User: The target is an HTH domain-containing protein from Pasteurellaceae. The site mixes hydrophobic and polar helical side chains with charges of both signs, so a binder must cover greasy surface without stranding groups that prefer water. How does a nanobody manage both?

Target: MDNLKPNAEIYHNPSREYISRLLTELQQHMSTSQIAKRLGVNRSTIYNYLREETDQRFTPCPYAVQFTLEVLLKSLKD

Starting nanobody: QVQLVESGGGSVQAGGSLRLSCAASGTTSRISVMGWFRQAPGKEREGVAALEVSGGRTYYADSVKGRFTVSLDNAKNTVYLQMNSLKPEDTALYYCAADAIPLFDGDDPERYKYWGQGTQVTVSA

Predicted structure:
Amino acid sequence: MDNLKPNAEIYHNPSREYISRLLTELQQHMSTSQIAKRLGVNRSTIYNYLREETDQRFTPCPYAVQFTLEVLLKSLKD
Amino acid sequence: QVQLVESGGGSVQAGGSLRLSCAASGTTSRISVMGWFRQAPGKEREGVAALEVSGGRTYYADSVKGRFTVSLDNAKNTVYLQMNSLKPEDTALYYCAADAIPLFDGDDPERYKYWGQGTQVTVSA
Repeated sequence: MDNLKPNAEIYHNPSREYISRLLTELQQHMSTSQIAKRLGVNRSTIYNYLREETDQRFTPCPYAVQFTLEVLLKSLKD
Repeated sequence: QVQLVESGGGSVQAGGSLRLSCAASGTTSRISVMGWFRQAPGKEREGVAALEVSGGRTYYADSVKGRFTVSLDNAKNTVYLQMNSLKPEDTALYYCAADAIPLFDGDDPERYKYWGQGTQVTVSA
């Protein structure tokens, strides 16, 4: 695990570019619905992380969710 | 701001073909996915076909696979749906959809922000 010591102050990157890259890579292995289930969020919440920042539905991806995505992705590559 | 205008709908007999067009205008450079949906009376709107603008990935519903083809003309910002071997079950209002979310999910209507008014396709037995 590359991020064995999570730290939001150092590692939090909720940019649409970064979060979409994590999600796109995971989607080679699981559907958006399966990802949402693993994160404990609704599928619509995942879309809200990726909407344009001017959209009222936009929600920056929380670090806890980002970290879970990173862990999921690492476990699939190992 | 993106506006989508569909055209090409109409009535045909079963076995016939139609080509739908969806012209996008406005701030189209941010569009990442364009898709086609349809809704028959009393049914839920369903994804028909979708295309990733830069990556070229496509989605087709199982019910249309092999009969329908989605394509893009980047120069005209226009997506097409070629519908061959049409069946009465294809009768529906067809909608074009687009969005800038950088994730494919072409069959999921929840991801799309921009929608056209729809064009009617009617297939007689």

Expert: Every structure and outcome here is a prediction from modelled complexes, not a measurement. Numbering is sequential along each chain, with no antibody scheme.

The binder mainly uses CDR3. Its I101 and L103 meet target L50, several side chains gather around target Y47, and salt bridges reach target R43, E52 and D55. Each trial makes swaps in the parent sequence, the best binder so far.

User: How does A100→Y affect recognition of the target?

Expert: Predicted recognition is essentially the same, so the parent sequence stays. Tyrosine keeps alanine's contact with target E52 but loses the backbone hydrogen bond to target R16. The ring seems tolerated without adding anything.

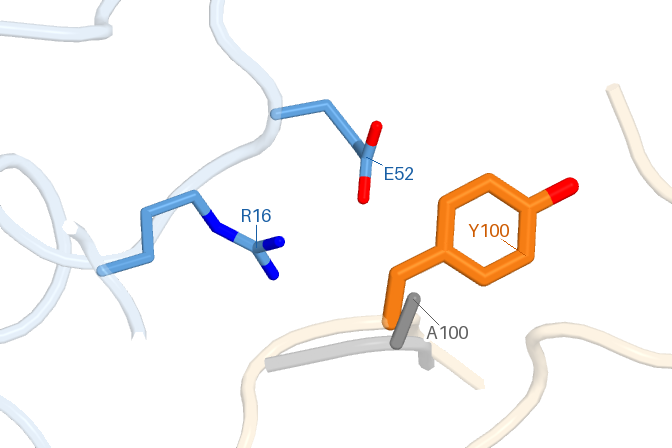
A100→Y beside target R16 and E52, with the old side chain gray, the new one orange and target residues blue. Only one of the repeated predictions is pictured each time, with dashes for its possible hydrogen bonds; the text follows the consensus of the predictions, so the two can differ.

User: Which direction does affinity move with D105→S?

Expert: Downward, in the prediction. Binder D105 hydrogen-bonds to target Q27, T32 and Y47, whereas the serine variant has no reliable pose. A short hydroxyl probably cannot replace a carboxylate that serves several partners.

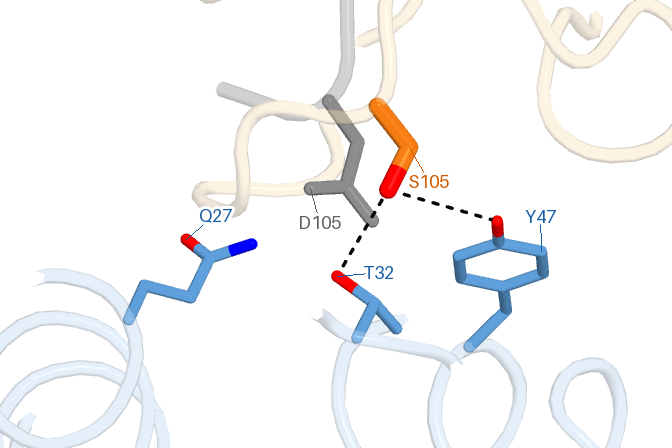
D105→S with target Q27, T32 and Y47.

User: Does P102→G/D105→A/R111→A outperform the parent sequence?

Expert: No, it is predicted to underperform. The swaps remove the proline against target S20, the aspartate's hydrogen-bonding group and the arginine against target Y47. The variant's placement is uncertain, and no single swap can be blamed.

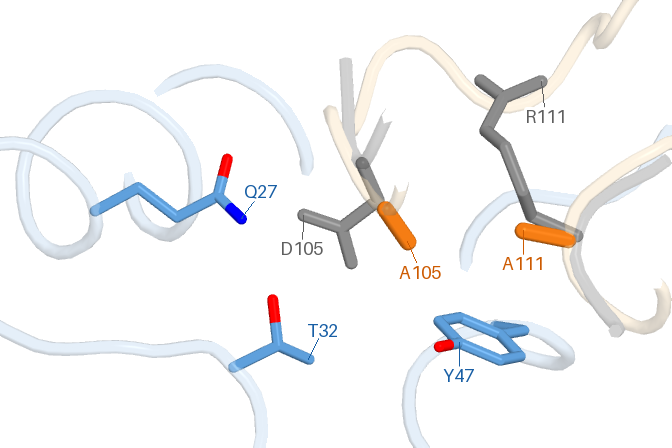
D105→A/R111→A with target Q27, T32 and Y47.

User: What does R30→Y/L103→G/D108→N do to recognition?

Expert: Modelled recognition suffers greatly, and no convincing complex emerges. In the parent sequence, R30 in CDR1 pairs with target E52, D108 pairs with target R43, and L103 rests on target L23, Q27 and L50. Losing both charges and a hydrophobic side chain together may be too much.

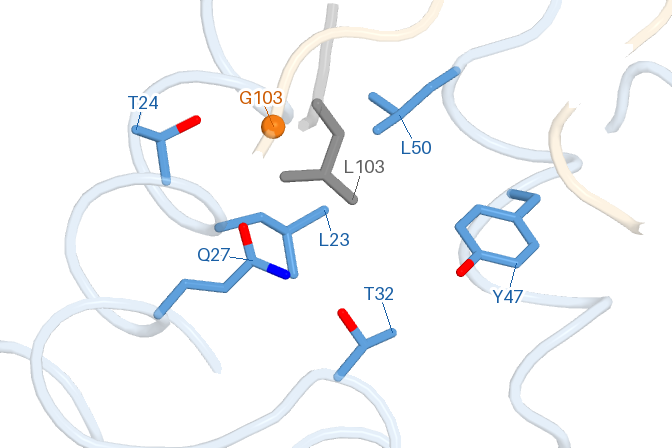
L103→G, laid onto the earlier pose, near target L23, Q27 and L50.

User: Where does affinity go with P102→F/L103→N/E110→P?

Expert: Sharply downward, as computed. A bulky ring replaces the proline beside target S20, position 103 turns polar, and position 110 loses the charge that paired with target R43. Proline could also distort the backbone that bonded to target R51, but without a dependable pose these remain possibilities.

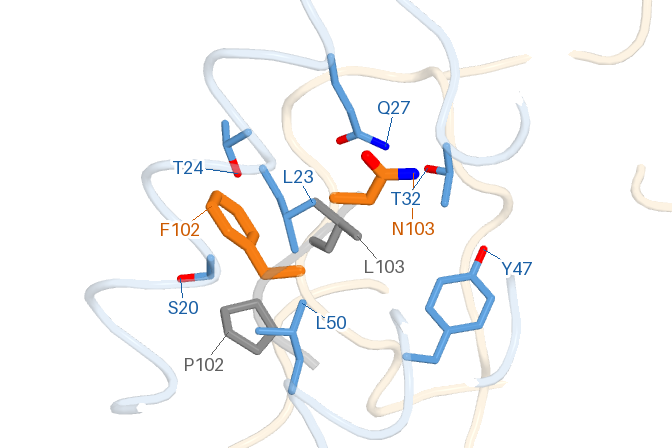
P102→F/L103→N, overlaid on the earlier pose, near target S20, L23, Q27 and L50.

User: Does P102→L/D105→P/K113→Y bind better than the parent sequence?

Expert: No, it is expected to bind worse, and its position is unresolved. It changes the residue against target S20, removes the carboxylate at 105 and gives up the lysine paired with target D55. This trial cannot separate those effects.

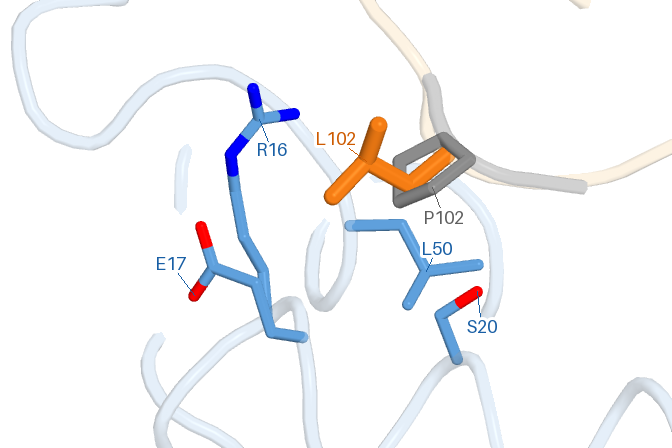
P102→L with target R16, E17, S20 and L50.

User: Can you help me understand how D108→Q affects recognition?

Expert: Recognition looks about the same in the model, and the swap is not kept. Aspartate forms a salt bridge with target R43 and a hydrogen bond to target Y47. Glutamine lies against both and hydrogen-bonds to the arginine, suggesting that a neutral polar group can serve here.

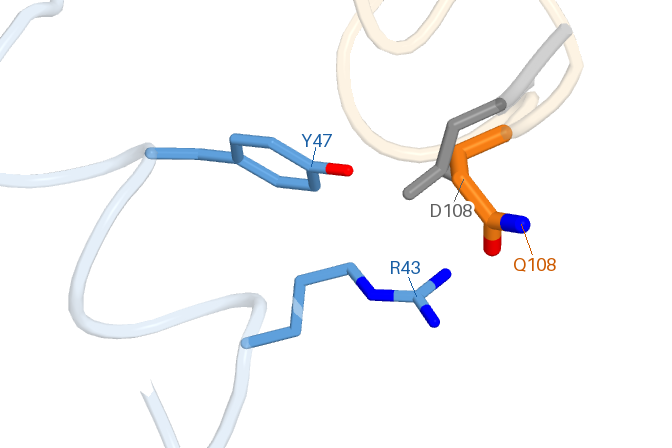
D108→Q with target R43 and Y47.

User: Which way does R30→K/L103→P/Y114→L move affinity?

Expert: Predicted affinity falls steeply, with no trustworthy pose. Lysine preserves the charge facing target E52, which binder Y114 only grazes. Proline at 103 could spoil the leucine's fit against target L23 and L50 and constrain the loop, though its effect is not isolated.

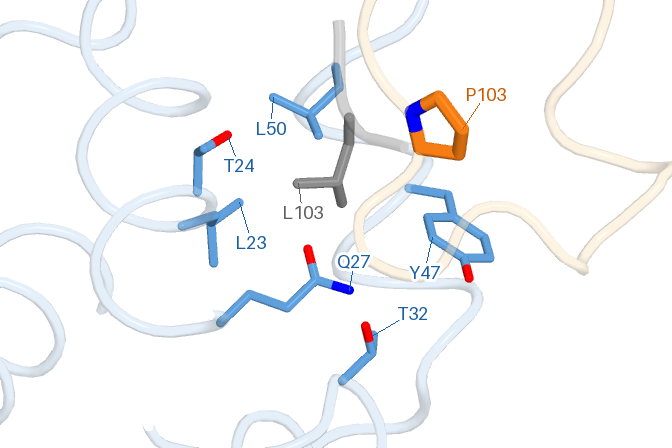
L103→P near target L23, Q27, Y47 and L50.

User: Does D105→Y beat the parent sequence at binding?

Expert: No, it is predicted to do far worse and cannot be placed with confidence. Tyrosine is probably too large for the spot where aspartate links target Q27, T32 and Y47, which would explain a heavier penalty than serine's.

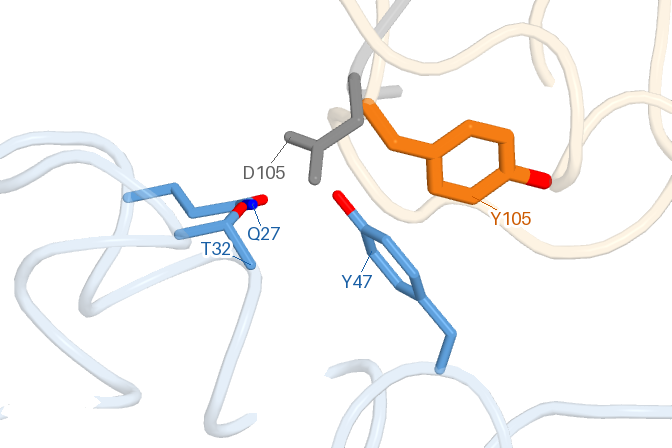
D105→Y with target Q27, T32 and Y47.

User: How does recognition respond to I101→E?

Expert: It suffers badly in the prediction. Isoleucine nestles against target Y47, L50 and R51, while the glutamate variant finds no clear binding mode. Despite the nearby arginine, this spot likely needs hydrocarbon, since stripping water from a carboxylate is costly.

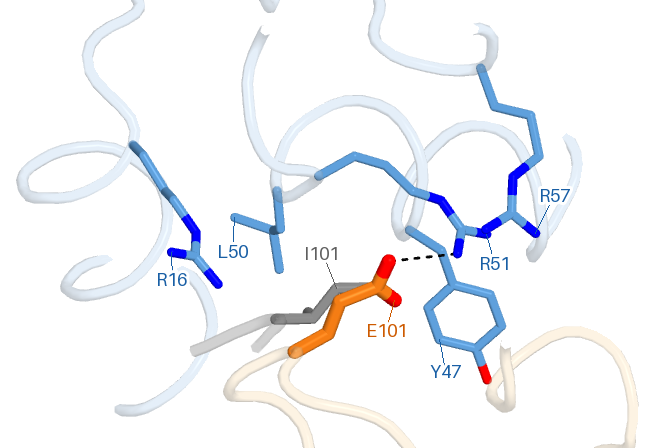
I101→E among target R16, Y47, L50, R51 and R57.

User: In which direction does P102→L alone take affinity?

Expert: Upward, by prediction, and this becomes the parent sequence. Proline touches only target S20. Leucine reaches target R16 and E17 too, and its backbone hydrogen-bonds to target S20 and the backbone of target L50. Binder R30 also gains packing against target E52 and a salt bridge with target E53.

Leucine offers longer reach and the backbone NH that proline lacks, and both may help. The earlier loss in a trial containing this swap therefore probably comes from its companions.

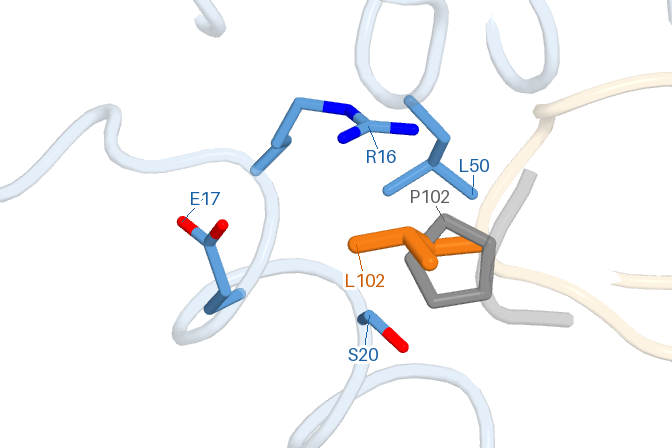
P102→L with target R16, E17, S20 and L50.

User: Does R111→K outperform this new parent sequence?

Expert: No, its computed binding is far worse. Lysine still lies against target Y47, but binder L102 loses its backbone bond to target L50, D105 its bond to target Q27, and R30 its bridge to target E53. Binder F104 gains a backbone bond to target Q27. Arginine may help position the loop in a way that charge alone cannot.

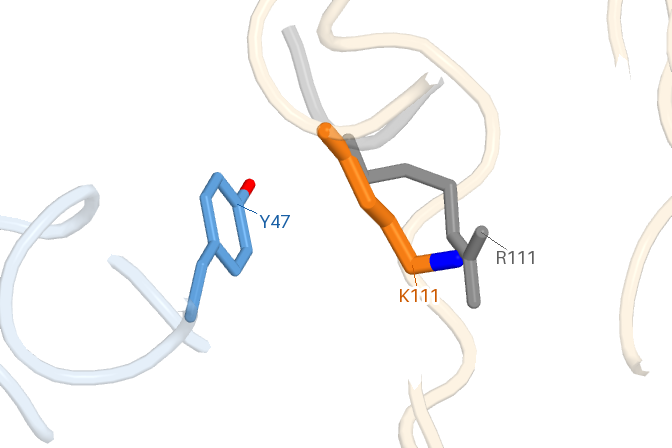
R111→K beside target Y47.

User: What is the effect of L102→V on recognition?

Expert: Predicted recognition suffers severely. Valine touches target S20 and T24, giving up target R16 and E17 and both of leucine's backbone hydrogen bonds. Binder R30 and A100 also stop packing against target E52, and new contacts elsewhere do not compensate. A shorter side chain that branches near the backbone seems to seat the loop differently.

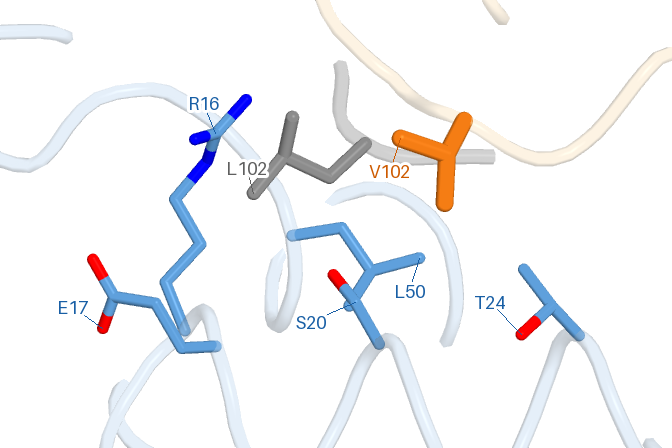
L102→V with target R16, E17, S20, T24 and L50.

User: Which way does affinity shift with I101→Y?

Expert: Far downward in the model, leaving no credible pose. Tyrosine offers ample nonpolar surface, but its long, flat ring may not fit where isoleucine meets target Y47, L50 and R51. Shape apparently matters alongside hydrophobicity.

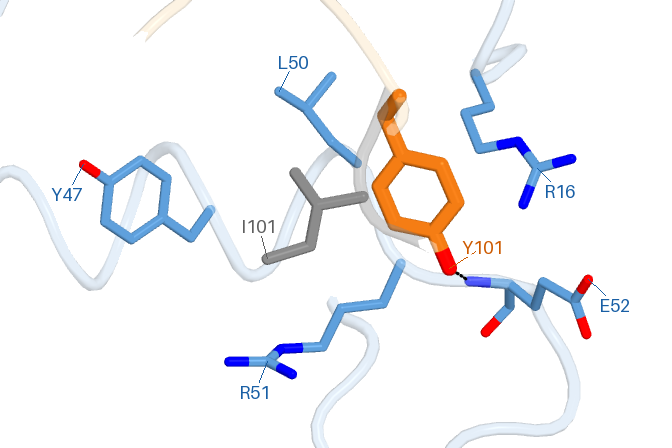
I101→Y among target R16, Y47, L50, R51 and E52.

User: Is A100→L/L103→R/D108→T a better binder than the parent sequence?

Expert: No, it is predicted to be much worse, with uncertain geometry. Arginine brings charge to the leucine's patch on target L23, Y47 and L50, threonine forfeits the salt bridge to target R43, and position 100 grows beside target E52. Earlier tolerance at 100 and 108 casts suspicion on 103, without proving it responsible.

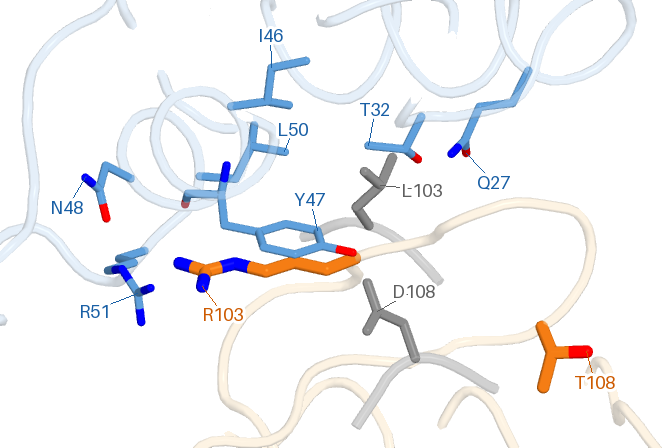
L103→R/D108→T, laid onto the earlier pose, near target Q27, Y47, L50 and R51.

User: How well is the target recognised with D105→R?

Expert: Much less well, according to the prediction, and no settled pose appears. Arginine is long and donates hydrogen bonds, whereas the compact aspartate accepts them. Both differences plausibly disrupt the network with target Q27, T32 and Y47.

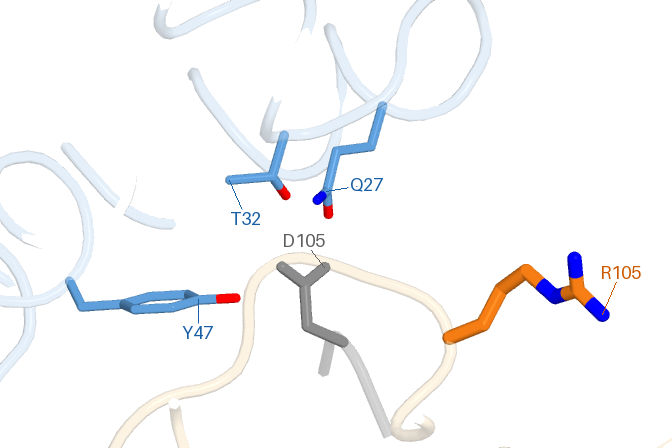
D105→R, overlaid on the earlier pose, with target Q27, T32 and Y47.

User: Where does M34→I/I101→L/L102→G send affinity?

Expert: Expected affinity drops a long way, and the new contacts cannot be read reliably. Binder M34 has no steady target contact, leucine at 101 reshapes the group against target Y47, and glycine removes the side chain spanning target R16, E17 and S20. Lost packing and a floppier loop could both contribute.

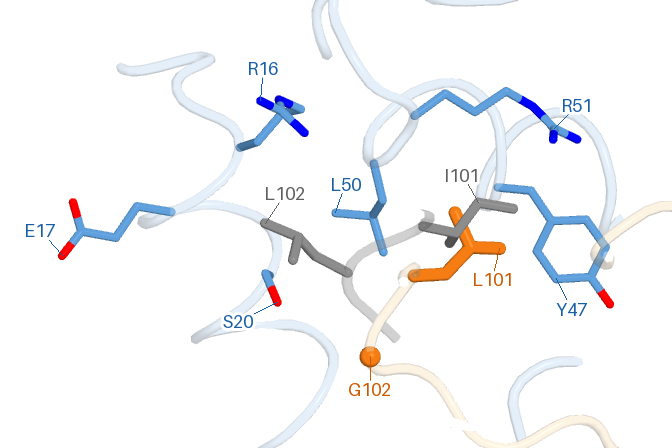
I101→L/L102→G with target R16, E17, S20, Y47, L50 and R51.

User: Does L103→Q outperform the parent sequence?

Expert: No, it underperforms by a wide predicted margin. Glutamine still touches target Q27 and L50 and adds a hydrogen bond to the former, but loses target L23 and Y47. Binder R30 also loses its bridge to target E53. The new bond apparently cannot repay the lost hydrophobic contact.

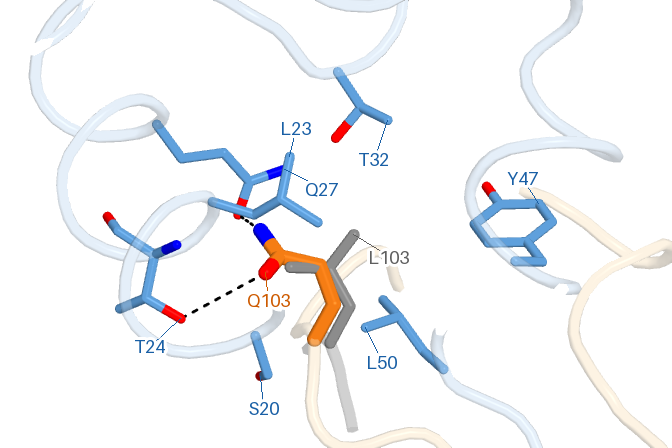
L103→Q near target L23, Q27, Y47 and L50.

User: What happens to recognition with R30→K/A100→E/K113→D?

Expert: Predicted recognition improves, and all three swaps are kept. Binder K113 pairs with target D55 but sits near target R57. Aspartate reverses this, bridging to target R51 and R57 while lying near the like-charged D55. Binder K30 still touches target E52, shedding both arginine's salt bridges and its unfavorable closeness to target R16.

Binder E100 keeps the backbone bond to target R16 but leaves target E52. Target Q27 now bonds to the backbone of binder F104 instead of binder D105, which also packs less against target Y47. Better charge matching may explain the gain, but no swap can be credited alone.

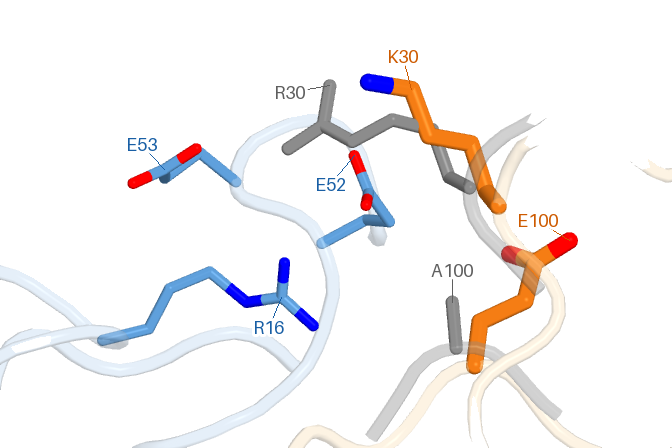
A100→E/R30→K with target R16, E52 and E53.

User: Which design is best overall?

Expert: The one carrying R30→K/A100→E/P102→L/K113→D. It is predicted to bind far better than the start, with moderate confidence in its modelled interface.

Final nanobody: QVQLVESGGGSVQAGGSLRLSCAASGTTSKISVMGWFRQAPGKEREGVAALEVSGGRTYYADSVKGRFTVSLDNAKNTVYLQMNSLKPEDTALYYCAADEILLFDGDDPERYDYWGQGTQVTVSA

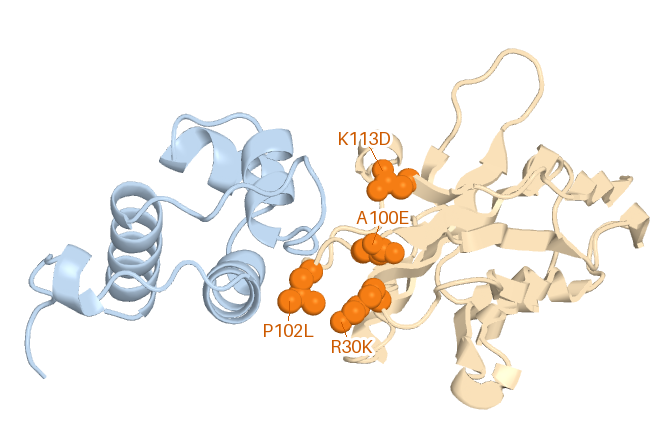
The whole final complex, with the target pale blue, the binder pale orange and side chains that differ from the start as orange spheres.

User: What does this target want from a binder?

Expert: The predictions favor an aliphatic run in CDR3: I101 against target Y47, L50 and R51, L102 across target R16, E17 and S20, and L103 against target L23 and L50. Beside it, they favor aspartate at 105, bonding to target T32 and Y47, and arginine at 111 against that tyrosine.

Position 108 accepts aspartate or glutamine opposite target R43. Aspartate at 113, facing target R51 and R57, is favored in combination with binder K30 and E100.

The predictions argue against glutamate or tyrosine at 101, proline or valine at 102, polar side chains at 103, and replacing D105, especially with something bulky. Even swaps that look conservative, such as R111→K, can disturb modelled contacts elsewhere in the interface.